Mutating a nanobody against a DUF503 domain-containing protein

The target was a DUF503 domain-containing protein from a Syntrophomonadaceae bacterium.

Target sequence: MLILYGTIEIFMPYSNSLKAKRKIVNSLVDRLRKRVNLSISEVDYHDLWQRSLIGFAIVNSNQKELEKYVTYINDTLFNYFSDIEITAFDYDIISIENN

Starting nanobody, numbered sequentially along the chain: QVQLQESGGGLVQAGGSLTLSCAVSGLTDSIRTMGWFRQAPGKEREFVAAIDTIIGFAYYTDSVKGRFTISRDNAKNTVFLQMNSLKPEDTAVYYCAASDRGTVSPRLKVSDLDYWGQGTQVTVSS

Predicted starting complex, target first:
Amino acid sequence: MLILYGTIEIFMPYSNSLKAKRKIVNSLVDRLRKRVNLSISEVDYHDLWQRSLIGFAIVNSNQKELEKYVTYINDTLFNYFSDIEITAFDYDIISIENN
Amino acid sequence: QVQLQESGGGLVQAGGSLTLSCAVSGLTDSIRTMGWFRQAPGKEREFVAAIDTIIGFAYYTDSVKGRFTISRDNAKNTVFLQMNSLKPEDTAVYYCAASDRGTVSPRLKVSDLDYWGQGTQVTVSS
Repeated sequence: MLILYGTIEIFMPYSNSLKAKRKIVNSLVDRLRKRVNLSISEVDYHDLWQRSLIGFAIVNSNQKELEKYVTYINDTLFNYFSDIEITAFDYDIISIENN
Repeated sequence: QVQLQESGGGLVQAGGSLTLSCAVSGLTDSIRTMGWFRQAPGKEREFVAAIDTIIGFAYYTDSVKGRFTISRDNAKNTVFLQMNSLKPEDTAVYYCAASDRGTVSPRLKVSDLDYWGQGTQVTVSS
């Protein structure tokens, strides 16, 4: 069993309130959930207007499929959220053996 | 085993340019981060630049932004650091490093990297 997990830090230079930030973050999360079977949420910077840390996890049996999901997440942010800057992207793919 | 071998270091005058190369060999299909660190005499090894091998996301320390560019070749077995507008404070041993994790962030530390090269000296004269 393989698990992809990670975080994405984003900067939203045009967000000028918590309400504006939450709208962007919710739209991003909702778009990814519709296209990928993943767990995803904001995990830090909840009180900051222009920053968010977004955590995600995906289970699969195939490493190449998980690598495609990394590419897909990055491309989705780039293609649909032009007002966002990715400032950090951290992830790992781990193997867990079941008995 | 992953092995890293740097090249391209040398002596250059301030304002000059150098390109560092890092040849990566061995079991490389799990490598998800490649980067460069540097260490000046009497100082700790510090982050310079890193690139993700899957998506090409790159990050630079503030002191080199706009002057240095990290890249990879099409075969993905070599990582480069193009260093332009070099300053005396860029003088250091430059180390190539890699990780099995995708870890490209402003907070990247020496402990986050799994594999290290031997280093190449860069000396910038005033």

All structures and changes in binding described here were computed, not measured.

The first variant carried F57L in the binder's CDR2, where the phenylalanine had rested against target strand residues I86, T87, A88 and F89. It was a better predicted binder than the starting design and became the baseline. L57 kept contact only with target F89, while binder Y59 gained a hydrogen bond to the backbone of target I86. The smaller leucine may have preserved the useful hydrophobic contact while letting its neighbor approach the strand.

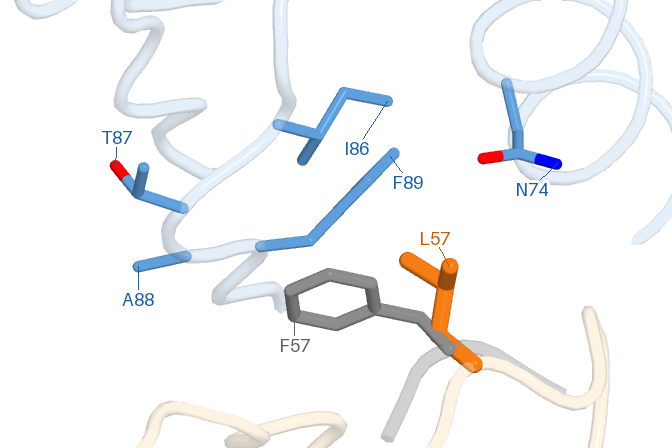
F57L beside target I86, T87, A88 and F89, with the old side chain in gray, the new one in orange and target residues in blue. In every panel, a dashed line is a polar contact in that particular model; some don't hold up in repeat predictions, and the text doesn't count them.

In CDR3, S105H replaced a serine that lay against target A88. By the model, this variant was less likely to bind than the baseline. Histidine still touched A88, but binder L57 lost target F89, the Y59 hydrogen bond disappeared, and binder R107 lost its salt bridge to target E9. These scattered losses suggested that fitting the ring in had shifted the binder.

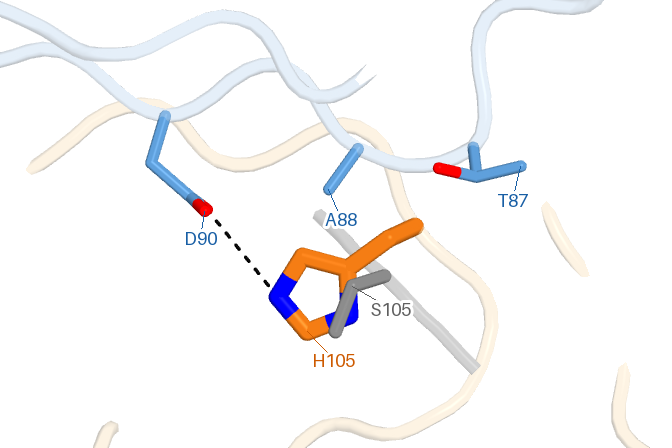
S105H with target T87, A88 and D90.

S105T added just a methyl group to the same serine beside target A88. The result was a poorer predicted binder, so serine stayed. T105 remained on A88 and binder I54 picked up target Y91, but binder R32 lost its salt bridge to target E67 and L57 came off target F89. Keeping the hydroxyl was apparently not enough, and the branched shape may have been awkward here.

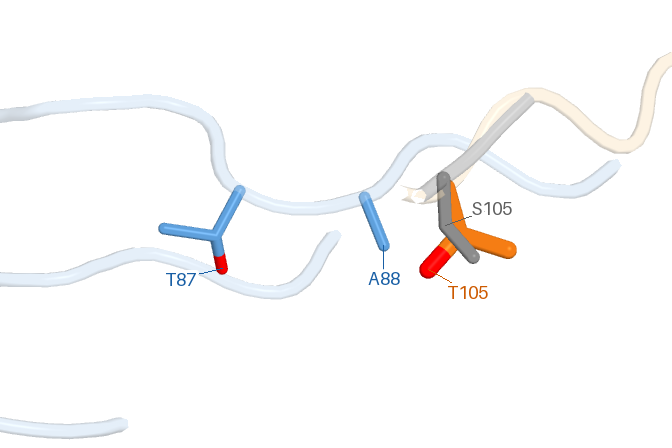
S105T with target T87 and A88.

D52I changed a CDR2 aspartate that both touched and hydrogen-bonded to target Y91. This variant was more likely to bind, by the model, and became the baseline. Isoleucine gave up the hydrogen bond and nestled against both F89 and Y91 of the target. Binder R32 switched its salt bridge from target E67 to D92, and binder R101 formed one with target D90. Burying a carboxylate costs it its surrounding water, so a hydrocarbon side chain probably suited this aromatic patch better.

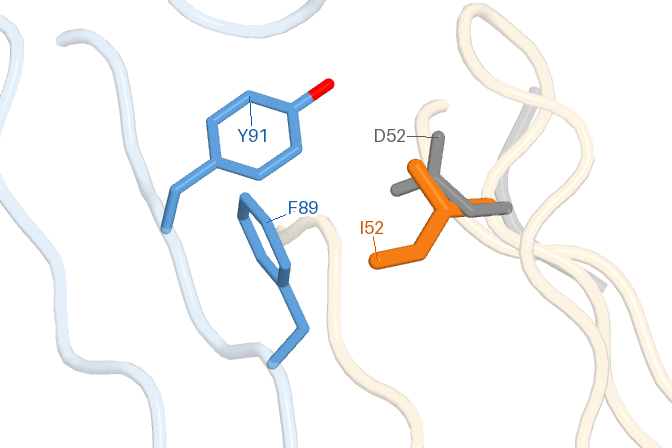
D52I with target F89 and Y91.

The CDR3 mutation D100N neutralized an aspartate that only grazed target D92. The variant was about as likely to bind as the baseline, by the model, and was set aside. Asparagine was just as marginal a contact, so any repulsion between the aspartates had probably been weak.

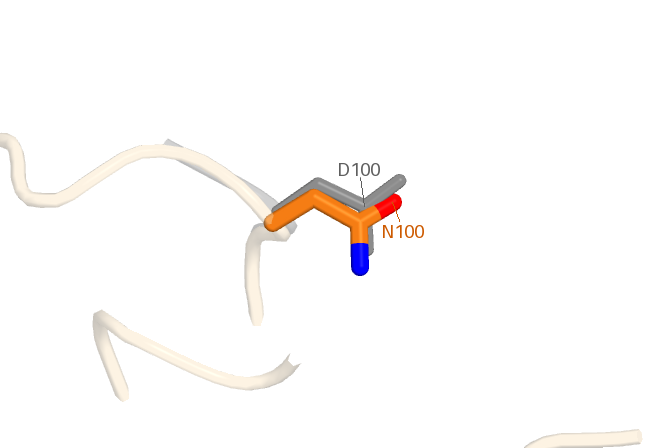
D100N, with no target residue near enough to be drawn.

T103S removed a methyl group from a CDR3 threonine that hydrogen-bonded to target D90. Predicted binding was essentially unchanged, and the baseline stood. Serine made the same hydrogen bond, although binder R101 lost its salt bridge to D90. Neither the methyl nor that bridge seemed to contribute much.

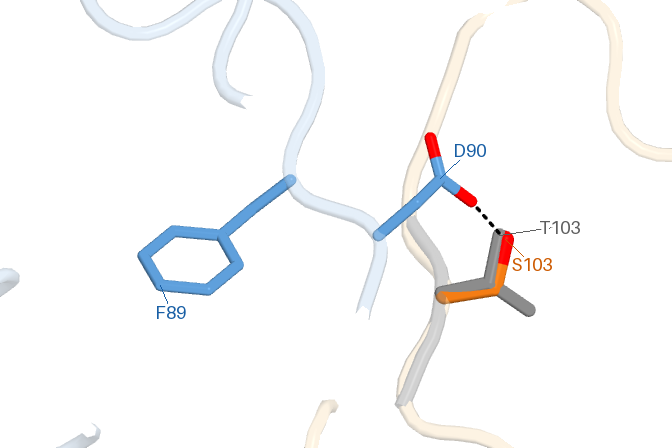
T103S with target F89 and D90.

The next variant combined D100N and T103S with L113F, all in CDR3. In the baseline, D100 skimmed target D92, T103 hydrogen-bonded to target D90, and L113 had no lasting contact with the target. The combination was a better predicted binder, and all three mutations entered the baseline. N100 and S103 behaved as they had singly, binder R101 again let go of D90, and F113 formed no stable contact either. The contacts did not explain the gain. Phenylalanine may have helped support the loop, but L113F was never tested alone, so the credit belonged to the combination.

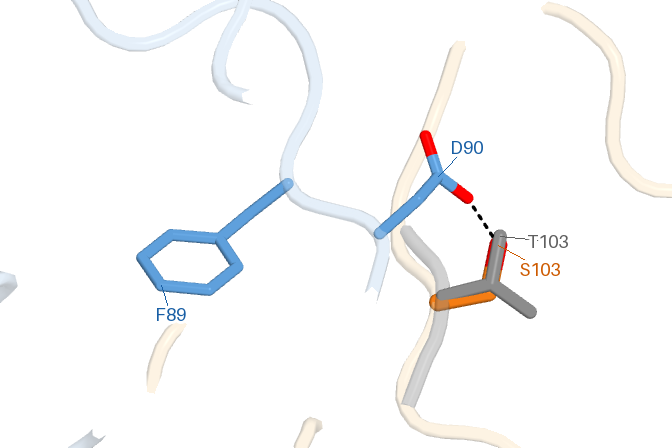
T103S, as part of the combined variant, with target F89 and D90.

I52D put aspartate back in place of the isoleucine lying on target F89 and Y91. By the model, the variant was much less likely to bind. D52 recovered the hydrogen bond to Y91 and binder I54 touched that ring, but position 52 lost its packing on both aromatics. Binder R32 also lost its bridge to target D92, and S105 left target A88. The reversal supported the inference that hydrophobic packing was worth more here than a hydrogen bond.

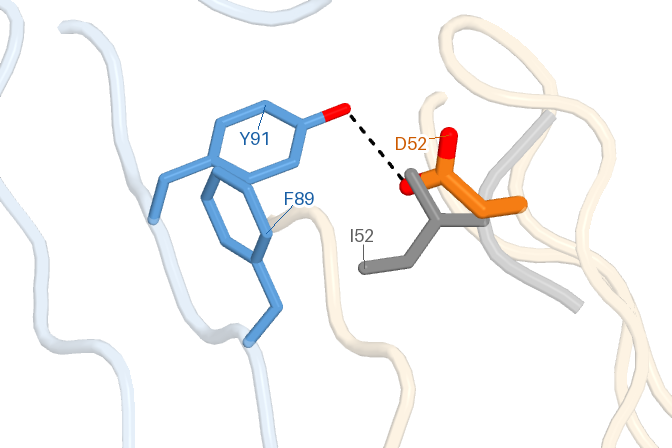
I52D with target F89 and Y91.

I52V, Y59D and V104T were then made together. Binder I52 had contacted target F89 and Y91, Y59 by now only brushed target T87, and V104 shared a backbone hydrogen bond with target F89. This was a far poorer predicted binder and was dropped. The shorter V52 reached only Y91, D59 stayed on the fringe of T87, T104 kept the backbone bond, and binder S105 lost target A88. Reduced packing, an added negative charge near an acidic target and a more polar position 104 could each have contributed, and their effects could not be separated.

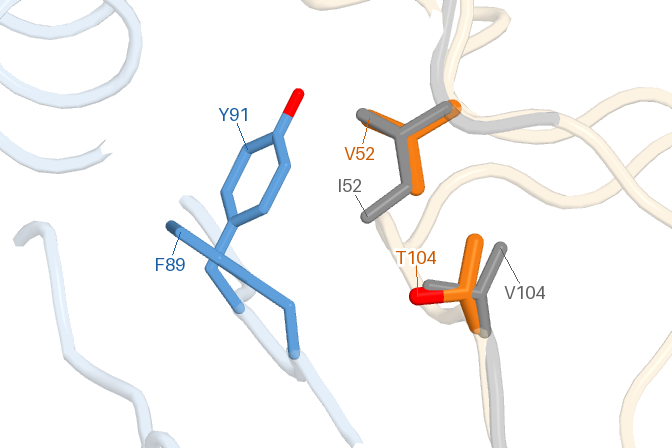
V104T and I52V with target F89 and Y91.

Another variant joined I55L and L57I in CDR2 with S105E. In the baseline, I55 bridged target helix residues V70, T71 and N74 and strand residue F89, L57 touched target I86 and F89, and S105 sat on target A88. The variant was far less likely to bind, by the model, and was not kept. It could not be placed reliably on the target, leaving no new contacts to interpret. The CDR2 swaps moved side-chain branch points and the glutamate added charge, but this result alone could not say which mattered.

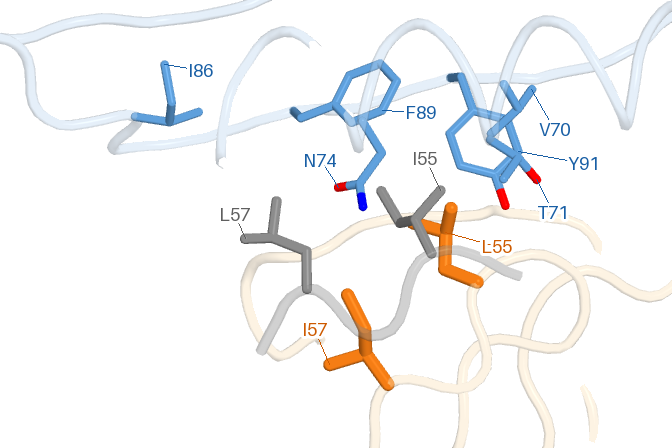
I55L and L57I with target V70, T71, N74, I86, F89 and Y91.

S105E was next made by itself, replacing the serine on target A88. It too was a much poorer predicted binder than the baseline, with no dependable binding position. A long, acidic side chain may have fitted badly near target E9 and D90. This mutation was enough to account for the previous loss, which left the effects of I55L and L57I unknown.

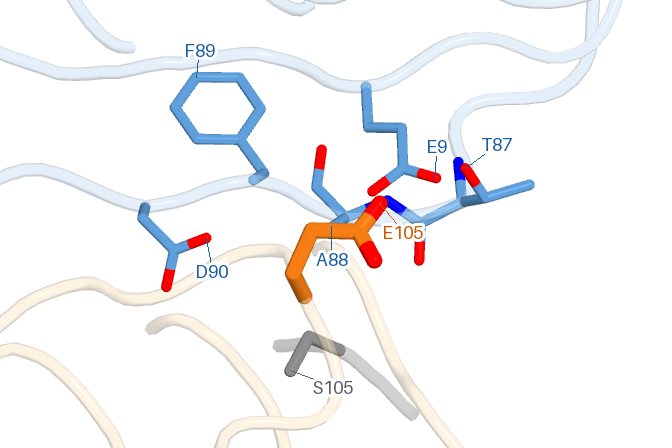
S105E, overlaid on the baseline's pose, with target E9, T87, A88, F89 and D90.

R101D reversed the charge of a CDR3 arginine that leaned on target D92 and formed a salt bridge with it. The model rated this variant less likely to bind, and arginine was retained. D101 placed its negative charge close to D92, so an attraction had probably become a repulsion.

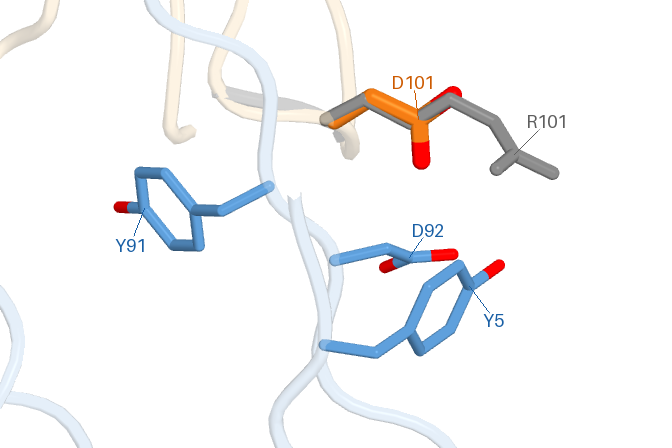
R101D with target Y5, Y91 and D92.

S105A removed only the hydroxyl from the binder serine next to target A88. The variant was a far poorer predicted binder and was discarded. Its placement on the target was uncertain. Since a smaller side chain had now fared badly alongside the larger ones, crowding could not be the whole explanation. The position seemed to need both serine's compact shape and its hydroxyl, perhaps to hold the loop in shape, though its contact with A88 did not show why.

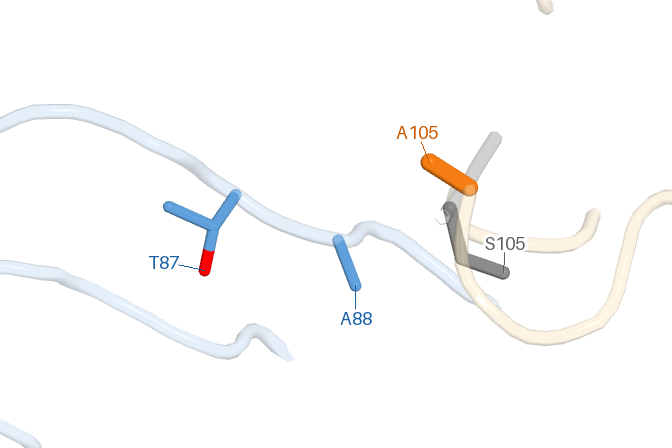
S105A, overlaid on the baseline's pose, with target T87 and A88.

G102P replaced a CDR3 glycine whose backbone hydrogen-bonded to the backbone of target Y91. By the model, this variant was much less likely to bind, and glycine stayed. No trustworthy complex emerged. Proline has no backbone NH and tightly restricts backbone angles, either of which could have stopped the loop from pairing with the target strand.

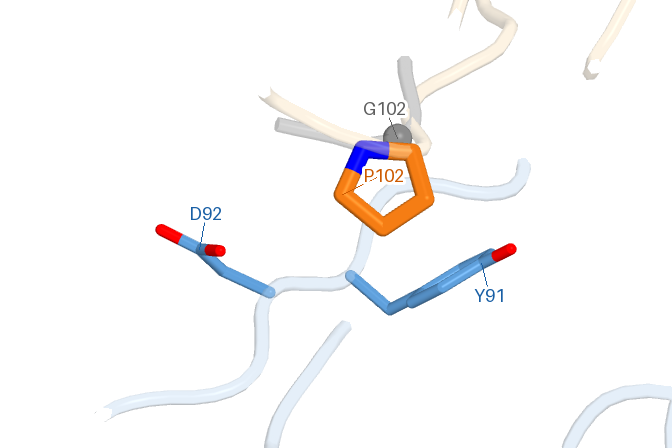
G102P with target Y91 and D92.

In CDR1, R32M replaced an arginine that lay along target Y91 and I93 and formed a salt bridge with target D92. It was neither a better nor a poorer predicted binder, so the baseline did not change. Methionine lost the bridge but still reached Y91 and I93, and binder V104 gained packing against target F89. A long, flexible side chain appeared to matter more here than the charge.

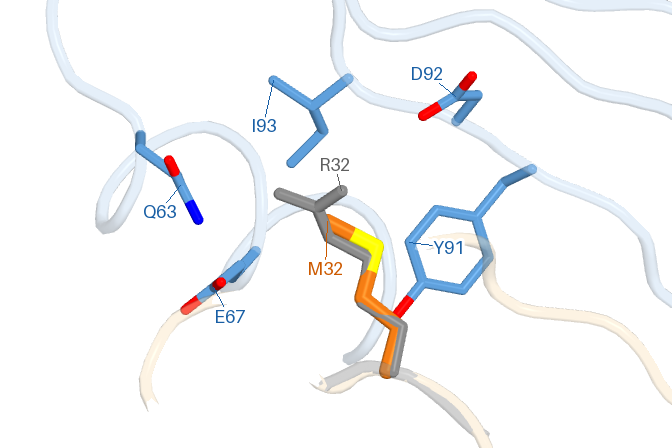
R32M with target Q63, E67, Y91, D92 and I93.

R32I put a shorter, branched side chain in place of the same arginine on target Y91, D92 and I93. The variant was a much poorer predicted binder and was not adopted. As with methionine, the salt bridge went and binder V104 gained target F89, but I32 touched only Y91. The comparison pointed to lost reach toward I93, or to branching near the backbone, as the likely cost.

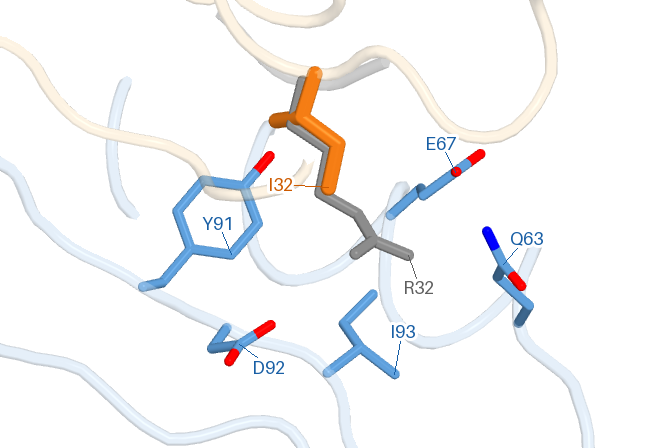
R32I with target Q63, E67, Y91, D92 and I93.

The best design overall was the baseline carrying D52I, F57L, D100N, T103S and L113F. It was a far better predicted binder than the starting nanobody, and its interface was modelled with confidence.

Final sequence: QVQLQESGGGLVQAGGSLTLSCAVSGLTDSIRTMGWFRQAPGKEREFVAAIITIIGLAYYTDSVKGRFTISRDNAKNTVFLQMNSLKPEDTAVYYCAASNRGSVSPRLKVSDFDYWGQGTQVTVSS

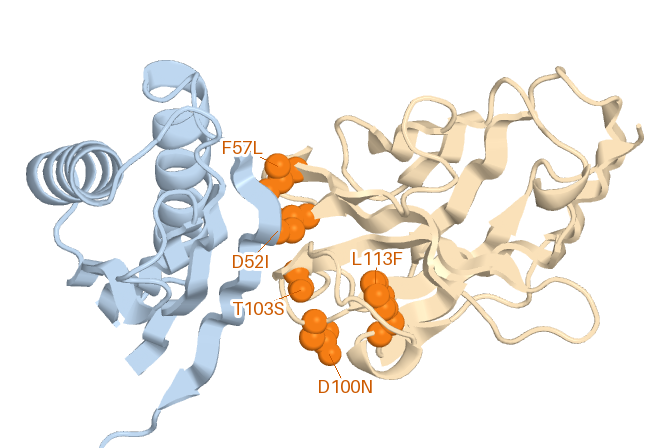
The final complex, with the target in pale blue, the binder in pale orange and side chains that differ from the start as orange spheres.

For this target, the predictions favored a binder that paired with the strand around F89 to Y91 and covered the adjoining hydrophobic surface. Binder G102 and V104 supplied the backbone pairing, and serine or threonine at 103 offered a hydroxyl to target D90. In CDR2, isoleucine was favored at 52 against target F89 and Y91, and leucine over phenylalanine at 57, while I54 and I55 covered the helix around target V70. Binder position 32 needed a long, flexible side chain such as arginine or methionine to reach target I93, and position 105 preferred serine to every replacement tried. Binder R101 and R107 complemented target D92 and E9, and N100, S103 and F113 helped as a set. The predictions argued against acidic side chains at binder positions 52, 101 and 105, proline at 102 and isoleucine at 32.